Student: The target is a TraR/DksA family transcriptional regulator from Thermomonospora, possibly one domain of it: MATDAPGRLSSVQLQALRERIEADLSWRAIRLDQLVTRLREDPLSGTERPGLLAEVIAAETHLAELRRALERIGEGDFGRCERCGDPIGYALLKLRPLTSRCATCR

The starting minibinder is: SREARAFVRALRAFIRRVRRKGRPDAPADVAALEELIRAARRAGDHGDREHIRRLIRRASEFFGIDFGAEVRRRAR

Co-folded model of the target and the binder:
Amino acid sequence: MATDAPGRLSSVQLQALRERIEADLSWRAIRLDQLVTRLREDPLSGTERPGLLAEVIAAETHLAELRRALERIGEGDFGRCERCGDPIGYALLKLRPLTSRCATCR
Amino acid sequence: SREARAFVRALRAFIRRVRRKGRPDAPADVAALEELIRAARRAGDHGDREHIRRLIRRASEFFGIDFGAEVRRRAR
């Protein structure tokens, strides 16, 4: 029988979130490779360079957040609020898997 | 982290050089460097050394400068 402790993710819920994070990581890694390839193969004019670099920086940051989330899943810390340490509810994590603060601390 | 702080210092030093030279693309380069500083500070706050190293690589590729060497020199 699956057990959903109040405020804690069940093993089924955690696996579903893990799979979503893994899929997102894969897709965004492909996007990042495409952006970097554009930088290397076609030196940009001054008007395009800041925009493309900003996209690369944002993609790197998002990938880092996804990798950190997977690390926390493996360590058992995933879904804890950075501010108060309380568990973040599944409903919020289902909507925004990388949420770092619970509804009270947002 | 020491690495993130060294990277931020290297980026700030490079901003000063870009501004002194006054090339037509200086404002755009400064804006990109400031985005890198913000990202490096976030990575440092999380202790995410891999993310810091990726940012150093991207900055080096984008500007054609070995920021890795600059960071090592400044990090002691």

Tutor: Every structure and binding outcome here is computed, and none has been measured.

Student: Take A to S at position 28 and L to K at position 36. In the binder's second helix, A28 rests against target P50, and L36 against target I57. Is this variant likely to gain or lose affinity?

Tutor: Likely to lose a great deal, with no reliable bound structure predicted. Both mutations put polar groups against nonpolar surface, and burying lysine's charge could be especially costly. The starting design stays as the template, the best so far.

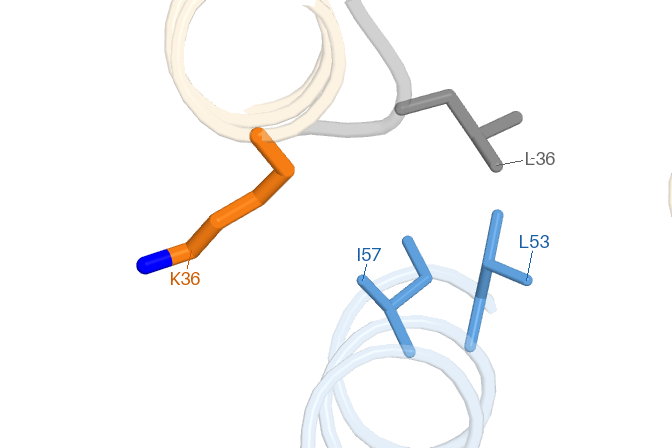
L to K at binder position 36, overlaid on the template's pose near target L53 and I57, with the old side chain gray, the new one orange and target residues blue. Throughout, dashed lines are the polar contacts of just the one model drawn; a bond that most other predictions lack is treated as absent in the text.

Student: Try R to G at position 23 and E to D at position 61. Binder R23 is in a loop without lasting target contact, while E61, in the third helix, forms a salt bridge with target R40. Is affinity intact?

Tutor: Yes, predicted affinity is intact. G23 stays clear of the target, and the shorter D61 loses the bridge, which suggests that this charge pair is dispensable. Neither mutation is kept.

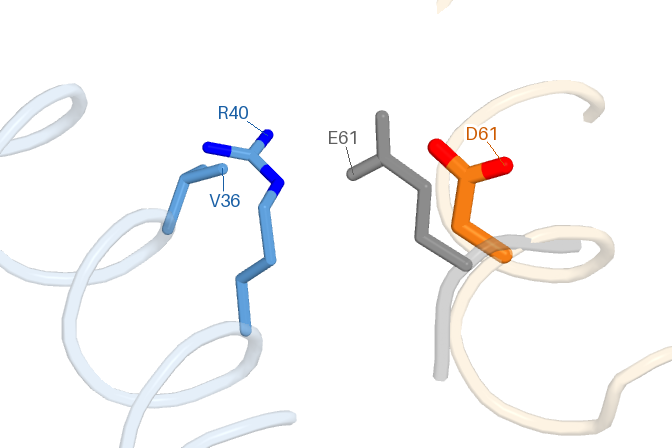
E to D at binder position 61, with target V36 and R40.

Student: Rate L to Y at position 36 with R to Y at position 58. Binder L36 touches target I57. R58, in the third helix, lies against target V36, V56 and E60, pairing with E60 but sitting near the positive R40.

Tutor: Very harmful, most likely, and the complex cannot be modelled with confidence. Bulky rings may not fit where these more flexible chains lie against the target helix, though either mutation could be responsible.

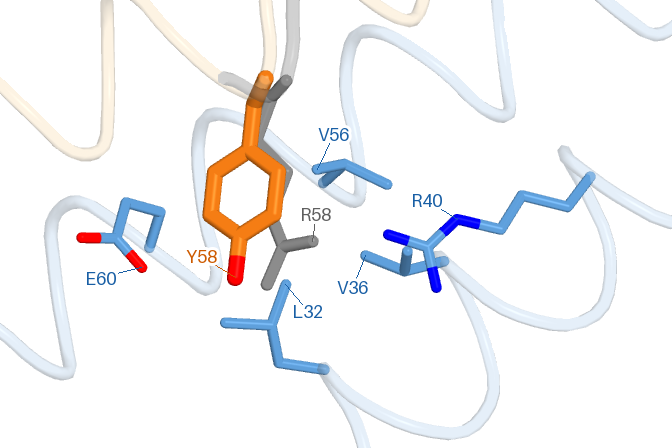
R to Y at binder position 58, with target V36, R40, V56 and E60.

Student: What is the expected outcome of A to V at position 28 and F to I at position 63? Binder A28 meets target P50, and F63 meets target L53.

Tutor: Likely comparable to the template, which stays. V28 now touches target L53, I63 has no consistent contact, and binder F62 loses a backbone hydrogen bond to target R49. Valine may make up for the missing ring by covering L53 from another side.

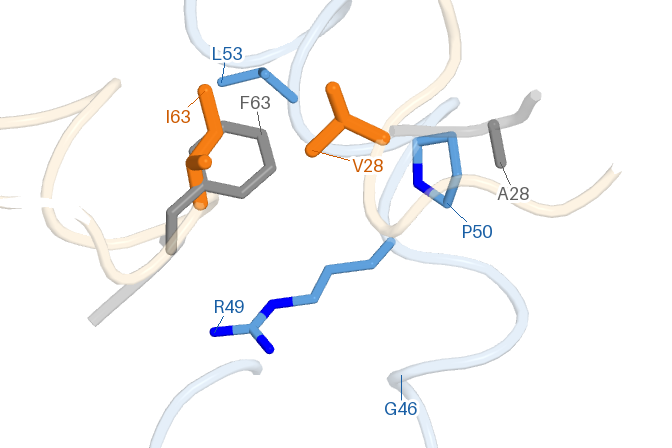
A to V at binder position 28 and F to I at 63, with target R49, P50 and L53.

Student: Consider A to G at position 32 and F to P at position 62. Binder A32 touches target L53. F62 nestles among target L39, R49 and L53, with that backbone hydrogen bond to R49. Tighter, looser or the same?

Tutor: Much looser, by prediction, with no dependable placement of the binder. Glycine is flexible and proline lacks a backbone NH, so both tend to destabilize helices. They also remove nonpolar surface facing target L53.

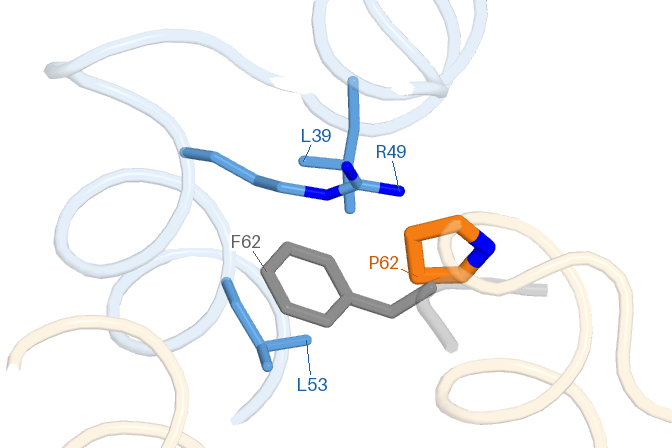
F to P at binder position 62, with target L39, R49 and L53.

Student: Now A to P at position 28, R to K at 58, F to Y at 62 and F to I at 63. The old residues cover target P50, the area around V56 and E60, and the L39, R49 and L53 patch. Does this make a better binder?

Tutor: No, a far worse one is predicted, and its position on the target is uncertain. Proline might distort the second helix, or lysine might pair less well with target E60. With so much changed, no individual substitution is ruled out.

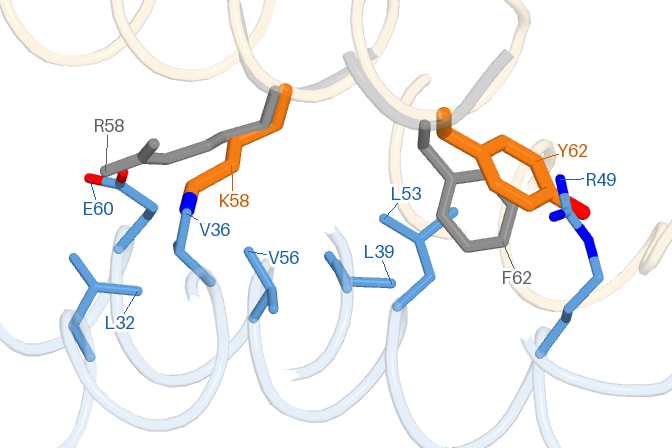
F to Y at binder position 62 and R to K at 58, overlaid on the template's pose near target L39, R49, L53, V56 and E60.

Student: Assess R to Q at position 58 with F to I at position 62. Binder R58 pairs with target E60, and F62 lies against target L39, R49 and L53. Gain or loss?

Tutor: Likely a large loss of affinity, without a trustworthy bound model. Glutamine gives up the charge while remaining polar, and isoleucine covers less surface than phenylalanine, so neighboring footholds may weaken together.

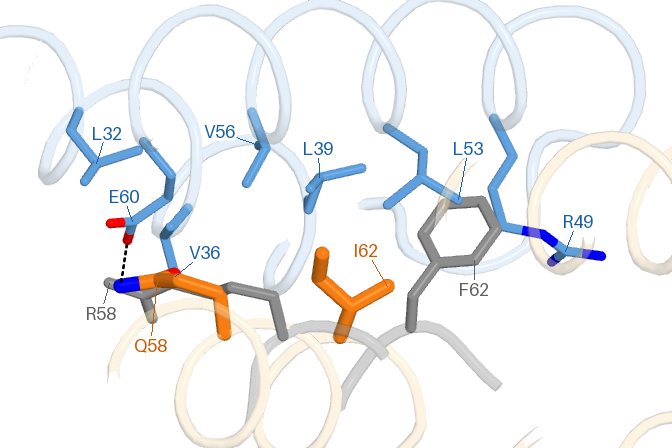
R to Q at binder position 58 and F to I at 62, with target L39, R49, L53, V56 and E60.

Student: Suppose F to I at position 62 comes with R to S at position 42 instead. Binder R42, in the second helix, forms a salt bridge with target E65. Does affinity hold?

Tutor: No, predicted affinity drops, though less steeply. S42 leaves the interface, and I62 keeps target L39 and L53 but loses R49. Binder R54 shifts from target E60 toward R67, and binder R58 slips off target V56. The lost bridge and reduced coverage could both contribute.

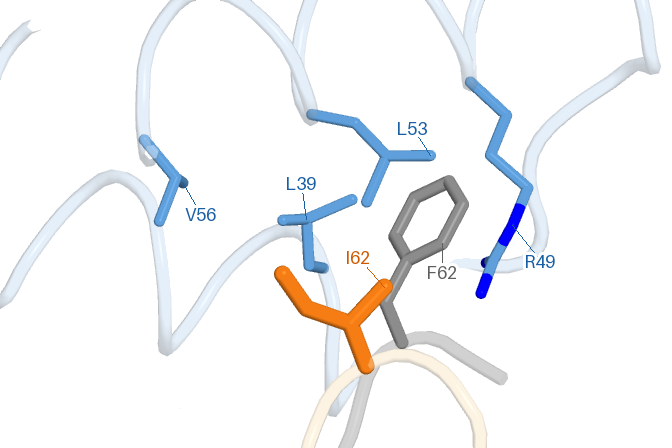
F to I at binder position 62, with target L39, R49, L53 and V56.

Student: How do you rate D to S at position 29, E to R at 61, F to L at 62 and F to Y at 63? Binder D29 grazes target R49, E61 pairs with target R40, and both phenylalanines touch target L53.

Tutor: Severely harmful, most likely, and no convincing complex emerges. R61 could repel target R40, while losing one ring and adding a hydroxyl to the other could spoil the fit around L53.

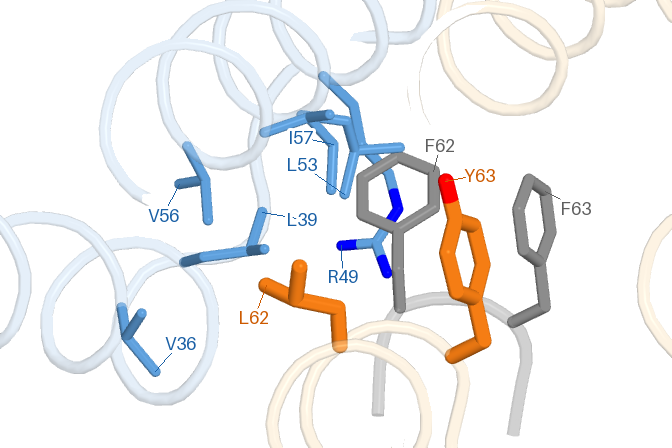
F to L at binder position 62 and F to Y at 63, with target L39, R49 and L53.

Student: Report the expected outcome of D to T at position 29 and I to L at position 52. Binder D29 only brushes target R49, and I52, in the third helix, has no regular target contact.

Tutor: Likely improved, and this variant becomes the template. T29 lightly touches target P50, L52 stays out of contact, and binder F62 loses its backbone hydrogen bond to target R49. The contacts don't explain the gain. Leucine favors helices more than isoleucine, so the binder's own fold may benefit.

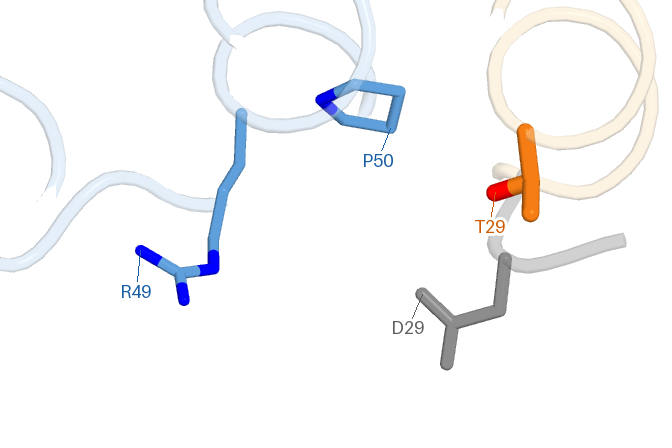
D to T at binder position 29, with target R49 and P50.

Student: What is your verdict on A to L at position 39 with R to Y at position 58? Binder A39 just reaches target I57 and T61. R58 touches target V56 and pairs with E60, close to R40.

Tutor: Far looser, according to the prediction, which cannot settle on a bound arrangement. Leucine may crowd the gap at binder position 39. Tyrosine at 58 again accompanies a large loss, though again with another mutation present.

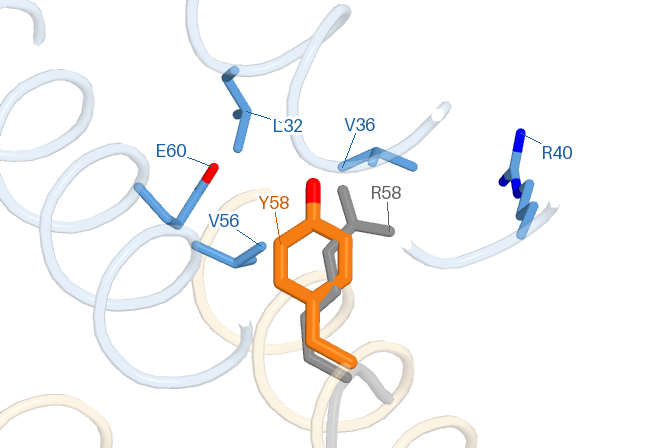
R to Y at binder position 58, with target R40, V56 and E60.

Student: Does R to I at position 58 with F to Y at position 62 make a better binder? R58 has those same neighbors, and binder F62 now touches target L39, R49, P50 and L53.

Tutor: Yes, it is predicted to, and both enter the template. I58 sits against target V56 and E60. Y62 keeps L39, R49 and L53 and hydrogen bonds to the R49 backbone. Binder H51 gains contact and a hydrogen bond with target E60, while binder A32 loses touch with target P50. Isoleucine plausibly offers a compact nonpolar fit without a positive charge near R40. Tyrosine at 62 also appeared in an earlier loss, so its companions seem to matter.

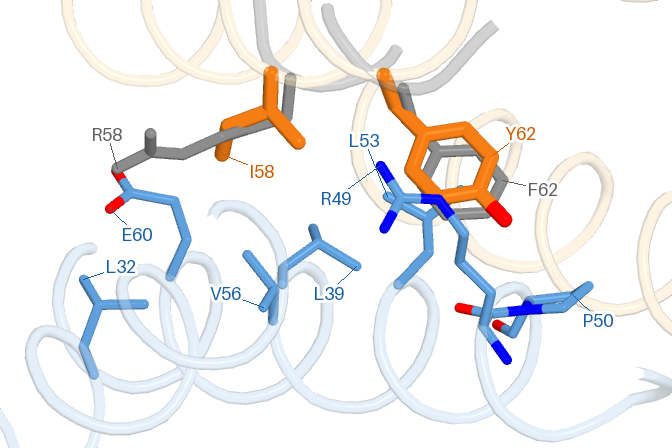
R to I at binder position 58 and F to Y at 62, with target L39, R49, L53, V56 and E60.

Student: Assess D to F at position 48 and L to A at position 55. Binder D48, in a loop, skims target A64, and L55, in the third helix, skims target I57 and E60. Is affinity likely to rise or fall?

Tutor: Likely to fall sharply, with no credible docked structure. Such light contacts hardly explain that. Perhaps L55 supports the binder's core, or the loop needs a polar residue at 48.

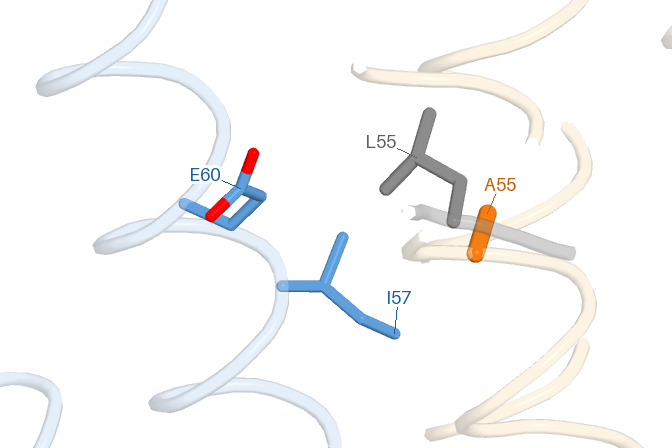
L to A at binder position 55, overlaid on the template's pose near target I57 and E60.

Student: Do R to L at position 42 and F to Y at position 63 leave affinity intact? In this template, binder R42 only grazes target T61 and E65, and F63 rests on target L53.

Tutor: No, predicted affinity drops steeply. Both new residues keep the same neighbors, but binder H51 loses its hydrogen bond to target E60. That hints at a subtle shift, though the contacts leave the size of the loss unexplained.

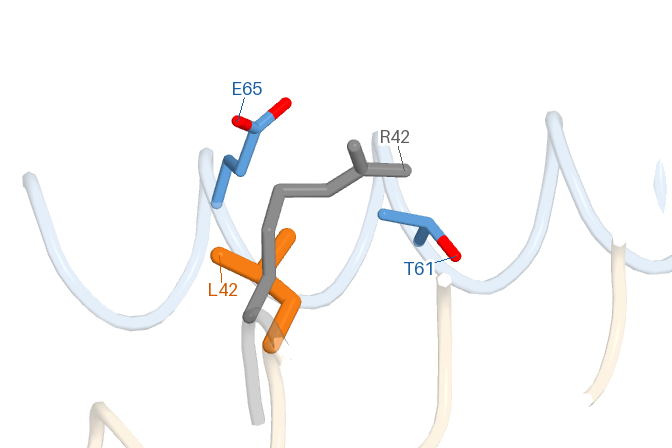
R to L at binder position 42, with target T61 and E65.

Student: Rate E to N at position 35, H to Q at 51, L to Y at 55 and I to F at 58. Binder E35 and L55 brush target I57, and I58 meets target V56 and E60. H51 lies against target E60, T61 and A64, hydrogen bonding to E60 and T61.

Tutor: Very harmful, most likely, leaving the binding mode unresolved. Glutamine may not reproduce histidine's bonding geometry, and the added rings may overcrowd the third helix's face.

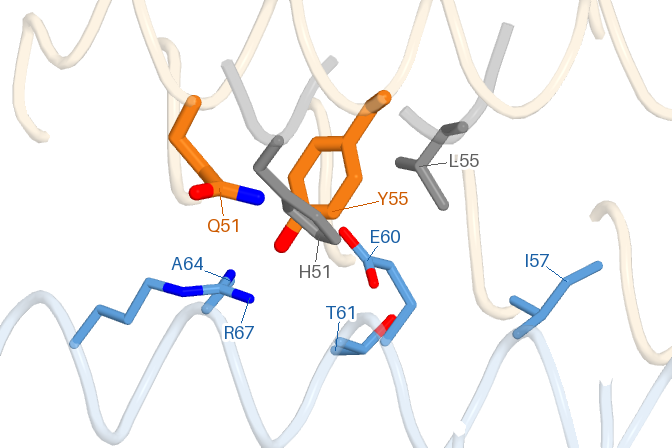
H to Q at binder position 51 and L to Y at 55, with target I57, E60, T61 and A64.

Student: What do you expect from R to E at position 23, A to S at 39, R to E at 42 and E to D at 61? Binder R23 has no stable target contact, A39 grazes target I57 and T61, R42 grazes target T61 and E65, and E61 pairs with target R40.

Tutor: Likely improved over the template, which this variant replaces. S39 hydrogen bonds to target T61, and binder D48 settles against target R68. E23 and D61 make no lasting contact, and E42 sits near the like-charged target E65. Serine's small hydroxyl may help, as may making an arginine-rich binder less positive, but the credit cannot be divided.

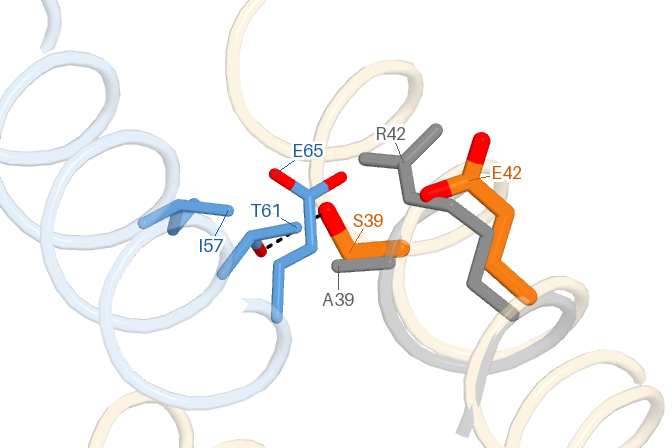
A to S at binder position 39 and R to E at 42, with target I57, T61 and E65.

Student: Take A to S at position 28, S to V at 39, D to E at 48 and Y to I at 62. Binder A28 touches target T47 and P50, S39 bonds to target T61, D48 pairs with target R68, and Y62 covers target L39, R49 and L53. Tighter, looser or the same?

Tutor: Much looser, in the prediction. S28 retains only P50, and V39 trades the hydrogen bond for contact with target I57. E48 keeps the salt bridge, but it and binder H46 no longer nestle against R68. I62 reaches R49 only through a backbone hydrogen bond. These losses probably outweigh the contacts gained, including binder D61 against target R40.

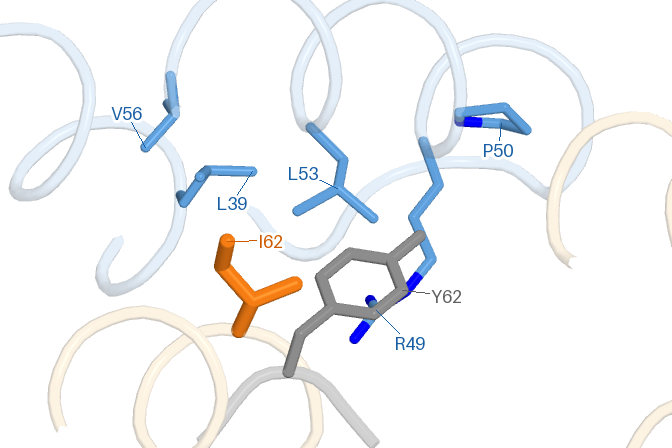
Y to I at binder position 62, with target L39, R49, P50 and L53.

Student: Which design is best overall?

Tutor: The current template, carrying E23, T29, S39, E42, L52, I58, D61 and Y62. It is predicted to bind far better than the starting design, with a confidently modelled interface: SREARAFVRALRAFIRRVRRKGEPDAPATVAALEELIRSAREAGDHGDREHLRRLIRIASDYFGIDFGAEVRRRAR

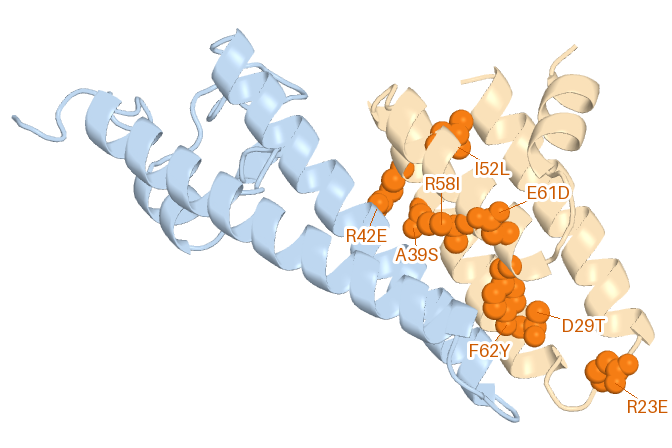
The final complex, with the target pale blue, the binder pale orange and side chains that differ from the start as orange spheres.

Student: What does this target want from a binder?

Tutor: The predictions favor nonpolar cover along target P50, L53, V56 and I57. On the binder, that means small residues at 28 and 32, leucine at 36, compact isoleucine at 58 and phenylalanine at 63, with an aromatic ring at 62 reaching target L39, R49 and L53. Further along they favor polar partners: binder H51 bonding to target E60 and T61, a small S39 bonding to T61, R54 pairing with E60, and H46 and D48 meeting R68. The original salt bridges from binder positions 42, 58 and 61 appear dispensable.

They disfavor variants with helix breakers at the interface, charge or a ring at 36, larger nonpolar residues at 39, rings at 58, a nonaromatic residue at 62 or tyrosine at 63. Every variant combines mutations, so these preferences remain inferences.